Q: The target is a bacterial biotin/lipoyl-binding protein: MNDEFKDLFVDGSNYKTKLTRKFGLRKIKPEVDDPKIIKAFIPGLIKAVYVKEGDSVRRGDKLLVLEAMKMENQILSATKGTVKKINVEAGKVVVKGEILLEIE

The starting minibinder has 85 residues: PSKLEQILANFLFMLEQIFHDKDFLEFVKEELKKVKSVKDFVKVFEKLRKYLIEELGYSEDNIPYFIFETAFLNIKKELEKLENQ

Here is the predicted structure of the unmutated complex.
């Protein structure tokens, strides 16, 4: 089987792209996400939300607490902006990858 | 497991949710065995940071890298509480 046939399935999410494998390296490129879409990196319970829609935030500002593994994990803003939408409230159980809030 | 070991296991679990490179995760596991104090943990963090940047091509602008730094800060805080008991 030749490389052209595999082009349809490279990276699963990027059809018709050539294979990204380089000389046997299995390295996956760093994940590229929108820093304005705040997602749960682990499943857990939203313990607190420190911001409300319309608030201004800066990189490193506290947004919420995600309780997991008996720890309170501070979730910080990756960027500056204004809180556009908050999709969660204290008491909500979230799964990995769930959108918690959006910054504009 | 001791409280120290539990806190470090939590850090490993967090990194397993962020990163998928098996060689890096094995490196994390081995380096965490060396941690007996907050000071040790800071030294290990710098080695992990170097690995992510130099071997895996992360930069400070990558969201997984930002989450890694945040995870470090949360775990460091827990370790500081343990040392202050």

Where do they meet?

A: All structures and binding effects here come from computation, not measurement. The binder's helix 1 covers the target's hydrophobic F41, I42, M69 and M71. Helix 4 shares that patch and extends past target Q74, L76 and R59 toward a loop carrying the acidic E31 and D33. The starting binder is our template until a better design replaces it.

Q: What comes of F to L at position 13, in helix 1, with Y to H at position 58, in a loop?

A: The pair is predicted to diminish binding sharply. In the template, F13 rests against target I42 and M69, and Y58 against target P30. Smaller replacements may cover these poorly, but no reliable pose emerges, and neither mutation can be blamed alone.

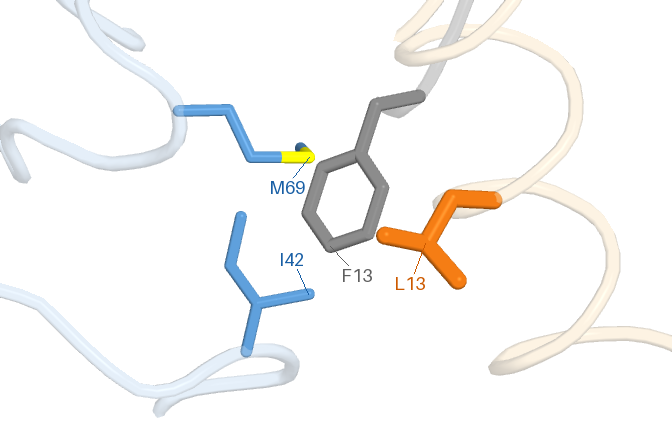
F to L at position 13, with the old side chain gray, the new one orange, and target I42 and M69 blue. The close-ups each come from a single predicted structure, whose polar contacts are dashed; some don't hold up in repeat predictions, and the text doesn't count them.

Q: And E to D at loop position 60?

A: That is expected to hurt. Either residue hydrogen-bonds through its backbone to target R59. The binder's pose shifts, but this preserved contact does not explain the loss.

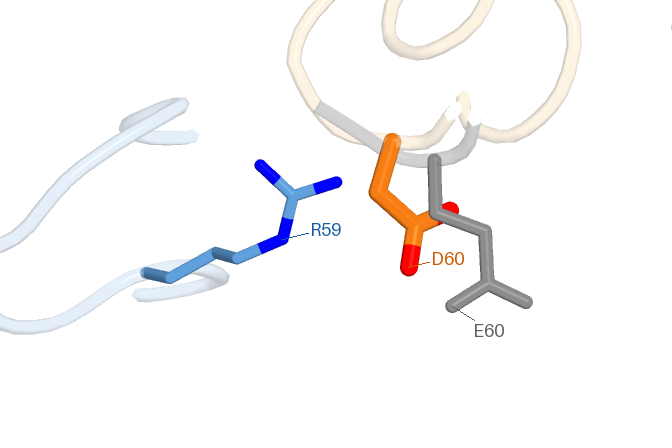
E to D at position 60 near target R59, with the old binder overlaid on the new pose.

Q: What about F to M at position 13?

A: It is computed to be highly unfavorable. Methionine keeps the contact with target M69 but loses I42, and the binder shifts. A broad, rigid ring seems better at spanning both than a flexible chain.

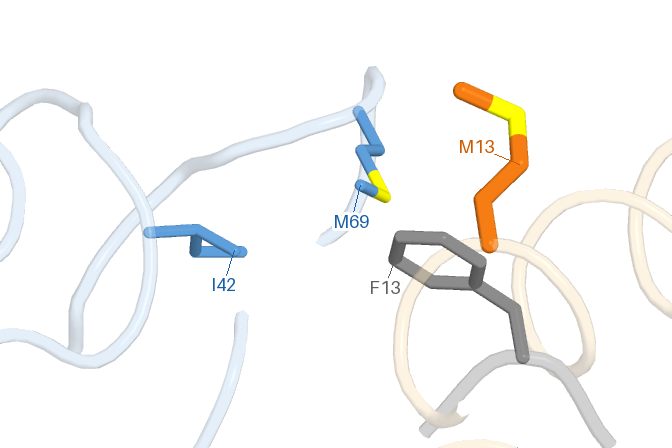
F to M at position 13, beside target I42 and M69.

Q: In helix 4, how do P to R at position 64 and I to L at position 67 fare?

A: Together they are predicted to boost binding, and this design becomes the template. Proline has no lasting partner, whereas arginine lies against target E31 and forms salt bridges with E31 and D33. Position 67 loses its contact with target F41. Charge pairing probably supplies the gain, though the mutations are not separated.

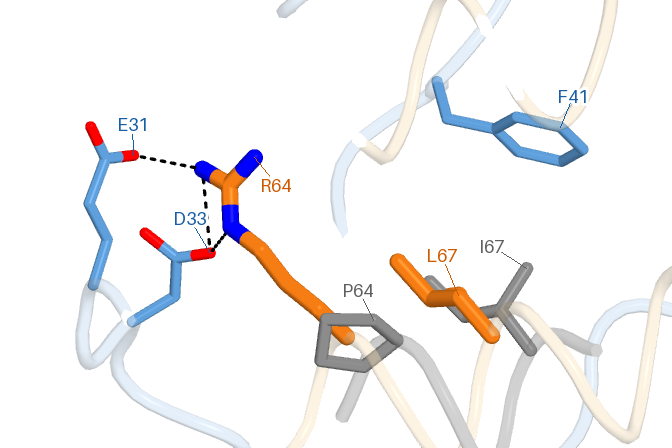
P to R at position 64 and I to L at position 67, with target E31, D33 and F41.

Q: Suppose we combine Q to W at position 17, in helix 1, with N to S at position 74, in helix 4?

A: This is predicted to destabilize the complex greatly. The template's Q17 touches target I42 and hydrogen-bonds to K96, while its N74 sits against target N73 and Q74, bonding to the latter's backbone. Tryptophan may be too bulky or serine too short, but the design cannot be placed confidently.

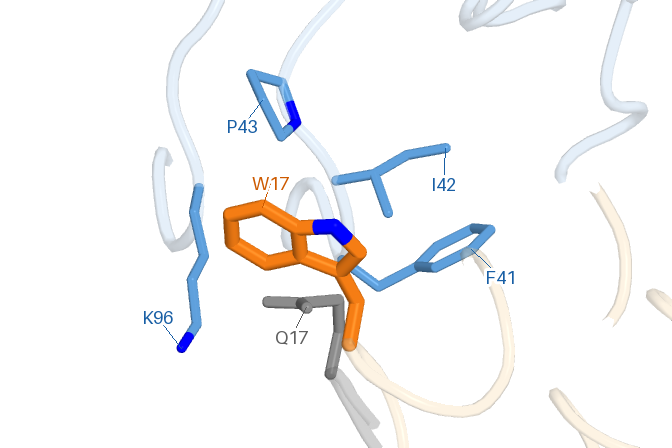
Q to W at position 17, among target F41, I42, P43 and K96.

Q: How about E to D at position 55, in helix 3, and F to A at position 66, in helix 4?

A: They are expected to hurt badly. Binder F66 nestles among target R59, L76, S77 and A78, whereas alanine only grazes R59 and A78. Binder T70 also loses target L76. Losing the ring probably outweighs two gains: a salt bridge from D55 to target R26, and contact between L67 and target F41.

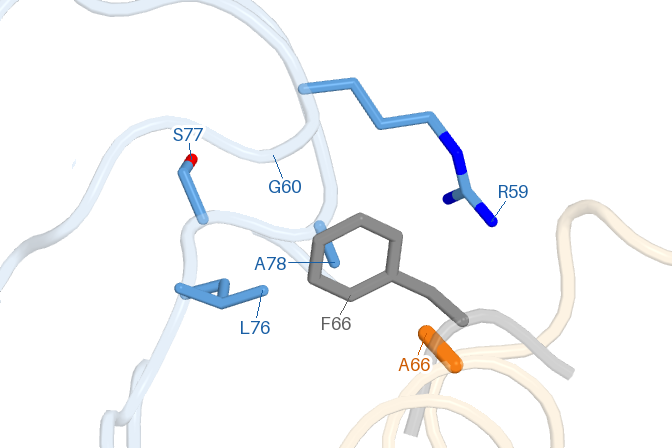
F to A at position 66, with target R59, L76, S77 and A78.

Q: What if E to D at position 55 comes with its neighbor, E to A at position 54?

A: Predicted binding is essentially unchanged. The glutamates only skim the target around G24 and R26, and their replacements make no steady contact. That points to the missing F66 as the previous design's problem.

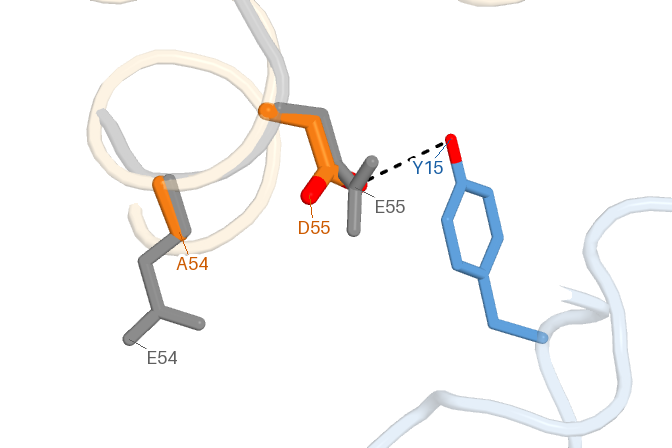
E to D at position 55 and E to A at position 54, with target Y15 and the old binder overlaid on the new pose.

Q: What does T to F at position 70, in helix 4, do?

A: It is computed to be very unfavorable. Threonine fits against target L76, and a ring may crowd that spot, although there is no dependable pose to confirm it.

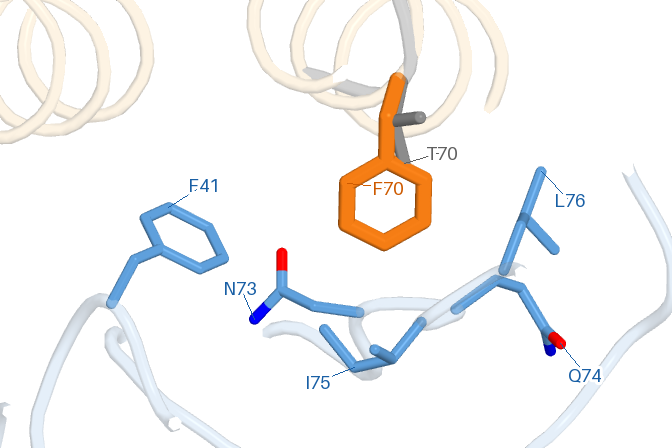
T to F at position 70, overlaid on the template's pose, near target F41, Q74 and L76.

Q: And I to A at position 18, in helix 1?

A: The effect is expected to be neutral, so the template stays. Contact with target F41 disappears, while binder M14 picks up target M71. Isoleucine looks dispensable here.

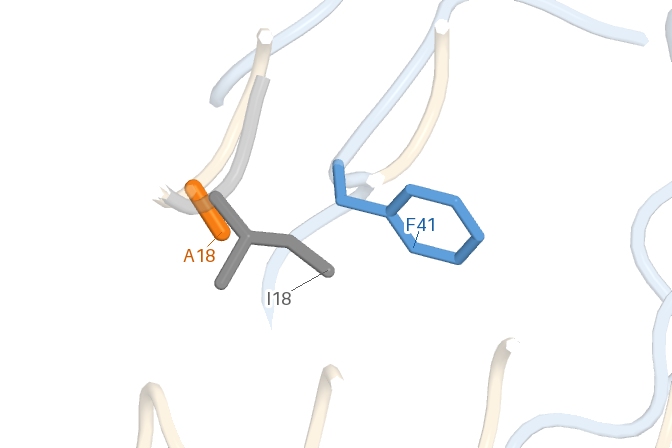
I to A at position 18, beside target F41.

Q: What follows from R to K at position 64 plus E to R at position 78, both in helix 4?

A: The combination is predicted to diminish binding severely. Lysine keeps the charge but loses the salt bridges, merely brushing target D33, and position 78 lets go of target M71. Arginine's broad tip may span the acidic loop better than lysine's, but either loss could matter.

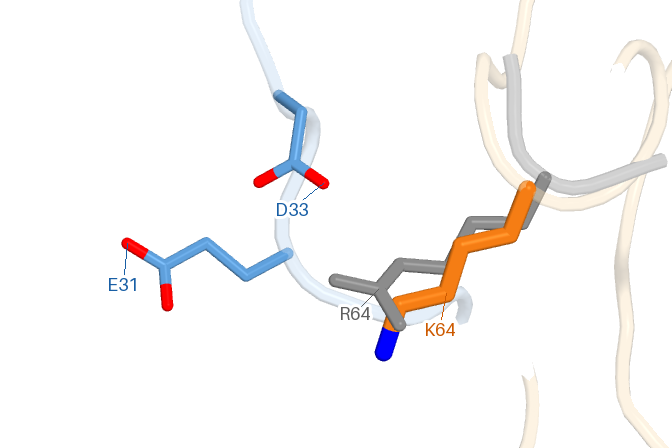
R to K at position 64, with target E31 and D33.

Q: How about E to D at position 60 with F to D at position 66?

A: That is predicted to destabilize the complex heavily, leaving no trustworthy pose. The first mutation is already unfavorable alone. The second removes the ring beside target L76 and introduces a charge, which probably suits that partly nonpolar surface poorly.

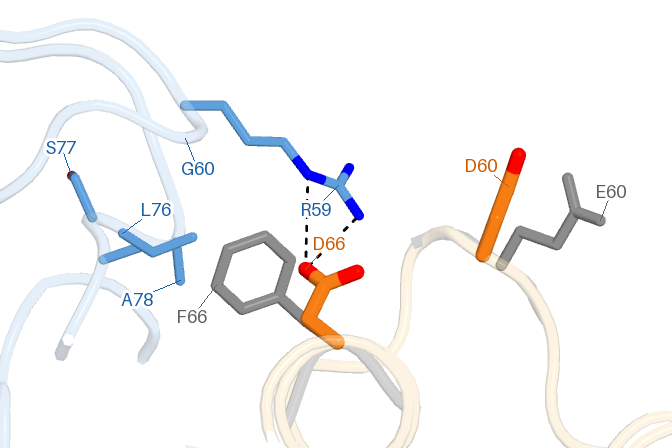
F to D at position 66 and E to D at position 60, with target R59, L76, S77 and A78.

Q: And R to S at position 64 with E to D at position 78?

A: These are expected to hurt a great deal. Serine makes no steady contact with target E31 or D33, and aspartate scarcely reaches target M71. Both may simply be too short. A new contact between binder N62 and target P30 does not compensate.

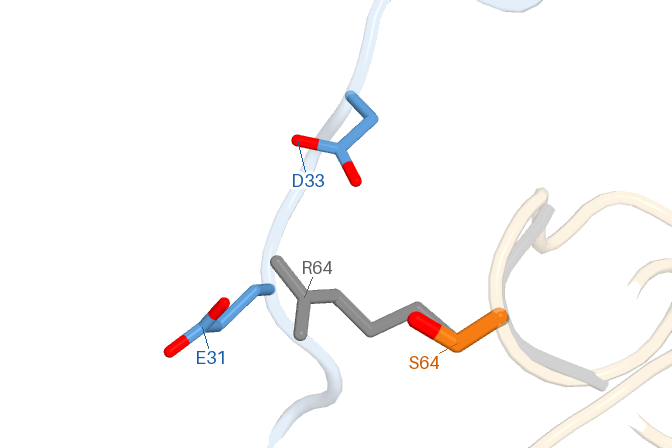
R to S at position 64, with target E31 and D33.

Q: What happens with I to L at position 7, in helix 1?

A: It is computed to be favorable and joins the template. Leucine settles against target M71, where isoleucine has no consistent contact. Moving the branch farther from the backbone apparently brings nonpolar surface within reach of the methionine.

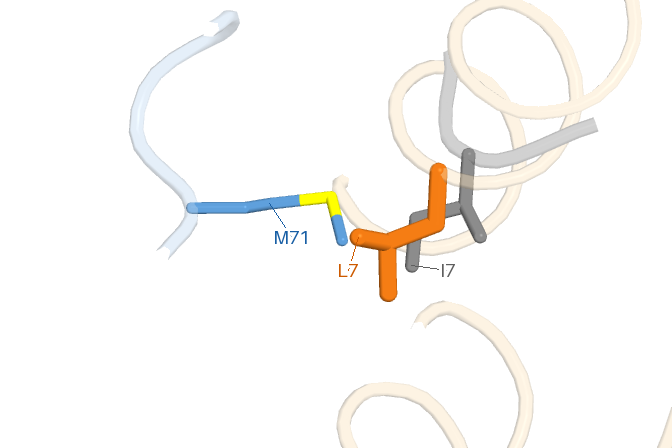
I to L at position 7, beside target M71.

Q: What about reversing a charge, E to R at position 55?

A: Binding is predicted to stay about level, and the mutation is not kept. A glancing contact with target R26 gives way to one with K27, and binder M14 gains target M71. Charge seems to matter little at this edge.

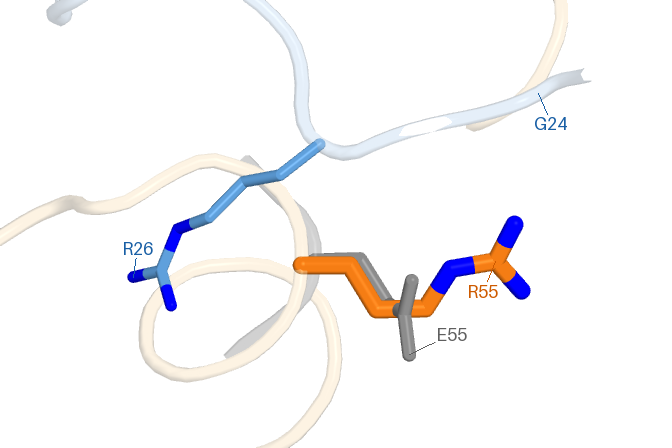
E to R at position 55, near target G24 and R26.

Q: And E to D at position 69, in helix 4?

A: It is predicted to diminish binding. Only a faint contact with target R59 is lost, which explains little. Aspartate's weaker tendency to form helices may contribute.

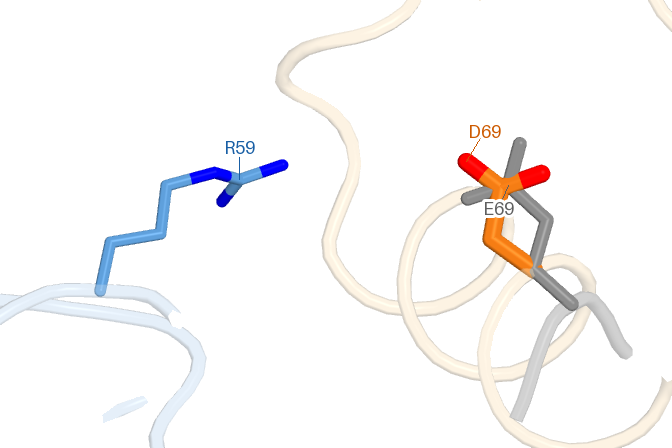
E to D at position 69, near target R59.

Q: In helix 3, what of E to Q at position 54 with L to I at position 56?

A: They are computed to make little difference, so the template stands. Position 54 has no steady partner either way, and either residue at 56 only skims the target around I28 and P30.

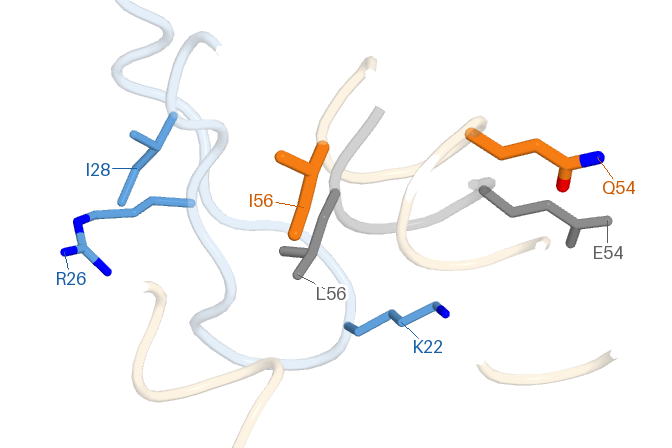
L to I at position 56 and E to Q at position 54, with target K22, R26 and I28.

Q: How do N to S at loop position 62 and K to R at position 77, in helix 4, fare?

A: They are predicted to stabilize the complex, and both are kept. Where lysine hardly reaches target E72 and Q74, arginine hydrogen-bonds to the E72 backbone and lies along Q74. Binder M14 also gains target M71. In exchange, position 62 loses its hydrogen bond to the target's E31 backbone, Y58 leaves target P30, and N74 loses its packing against target Q74. Arginine plausibly drives the gain, but no design isolates it.

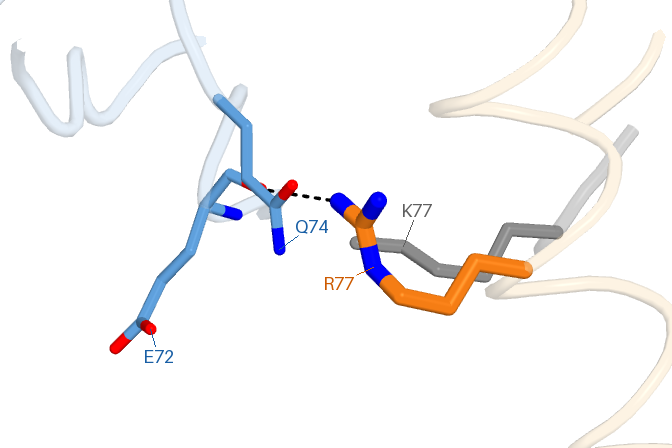
K to R at position 77, with target E72 and Q74.

Q: Which design is best overall?

A: This latest template, predicted to bind far better than the start: PSKLEQLLANFLFMLEQIFHDKDFLEFVKEELKKVKSVKDFVKVFEKLRKYLIEELGYSEDSIRYFLFETAFLNIKRELEKLENQ

It carries I to L at position 7, N to S at position 62, P to R at position 64, I to L at position 67 and K to R at position 77.

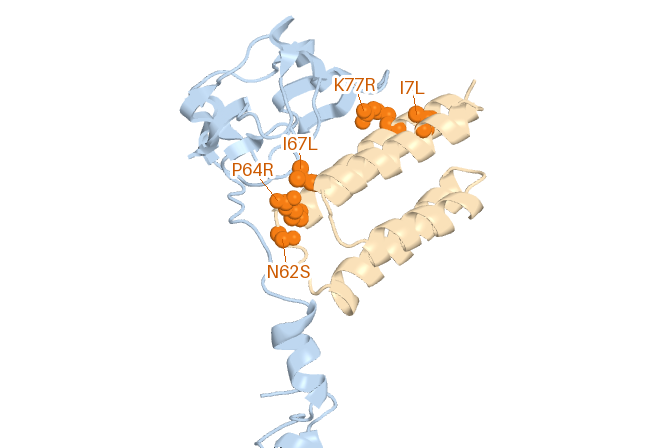
The final complex, with the target pale blue, the binder pale orange and the mutated side chains as orange spheres.

Q: So what does this target want from a binder?

A: On helix 1, the predictions favor nonpolar L7, F13 and M14 over target F41, I42, M69 and M71, with a ring at 13. Binder N10 bonds to the target's M69 backbone, and Q17 rests on target I42.

On helix 4, they favor arginine at 64 for target E31 and D33, phenylalanine at 66 and a compact residue at 70 around target L76, and hydrogen-bonding N74 and R77 facing the target's backbone. Binder I75 and E78 help surround target M71.

They disfavor replacing F13 or putting a ring at 70, and aspartate at 60 or 69. Designs that replace R64 and E78, Q17 and N74, or F66 also fare poorly, though that evidence comes from paired mutations. Positions 18 and 54 to 56 appear tolerant.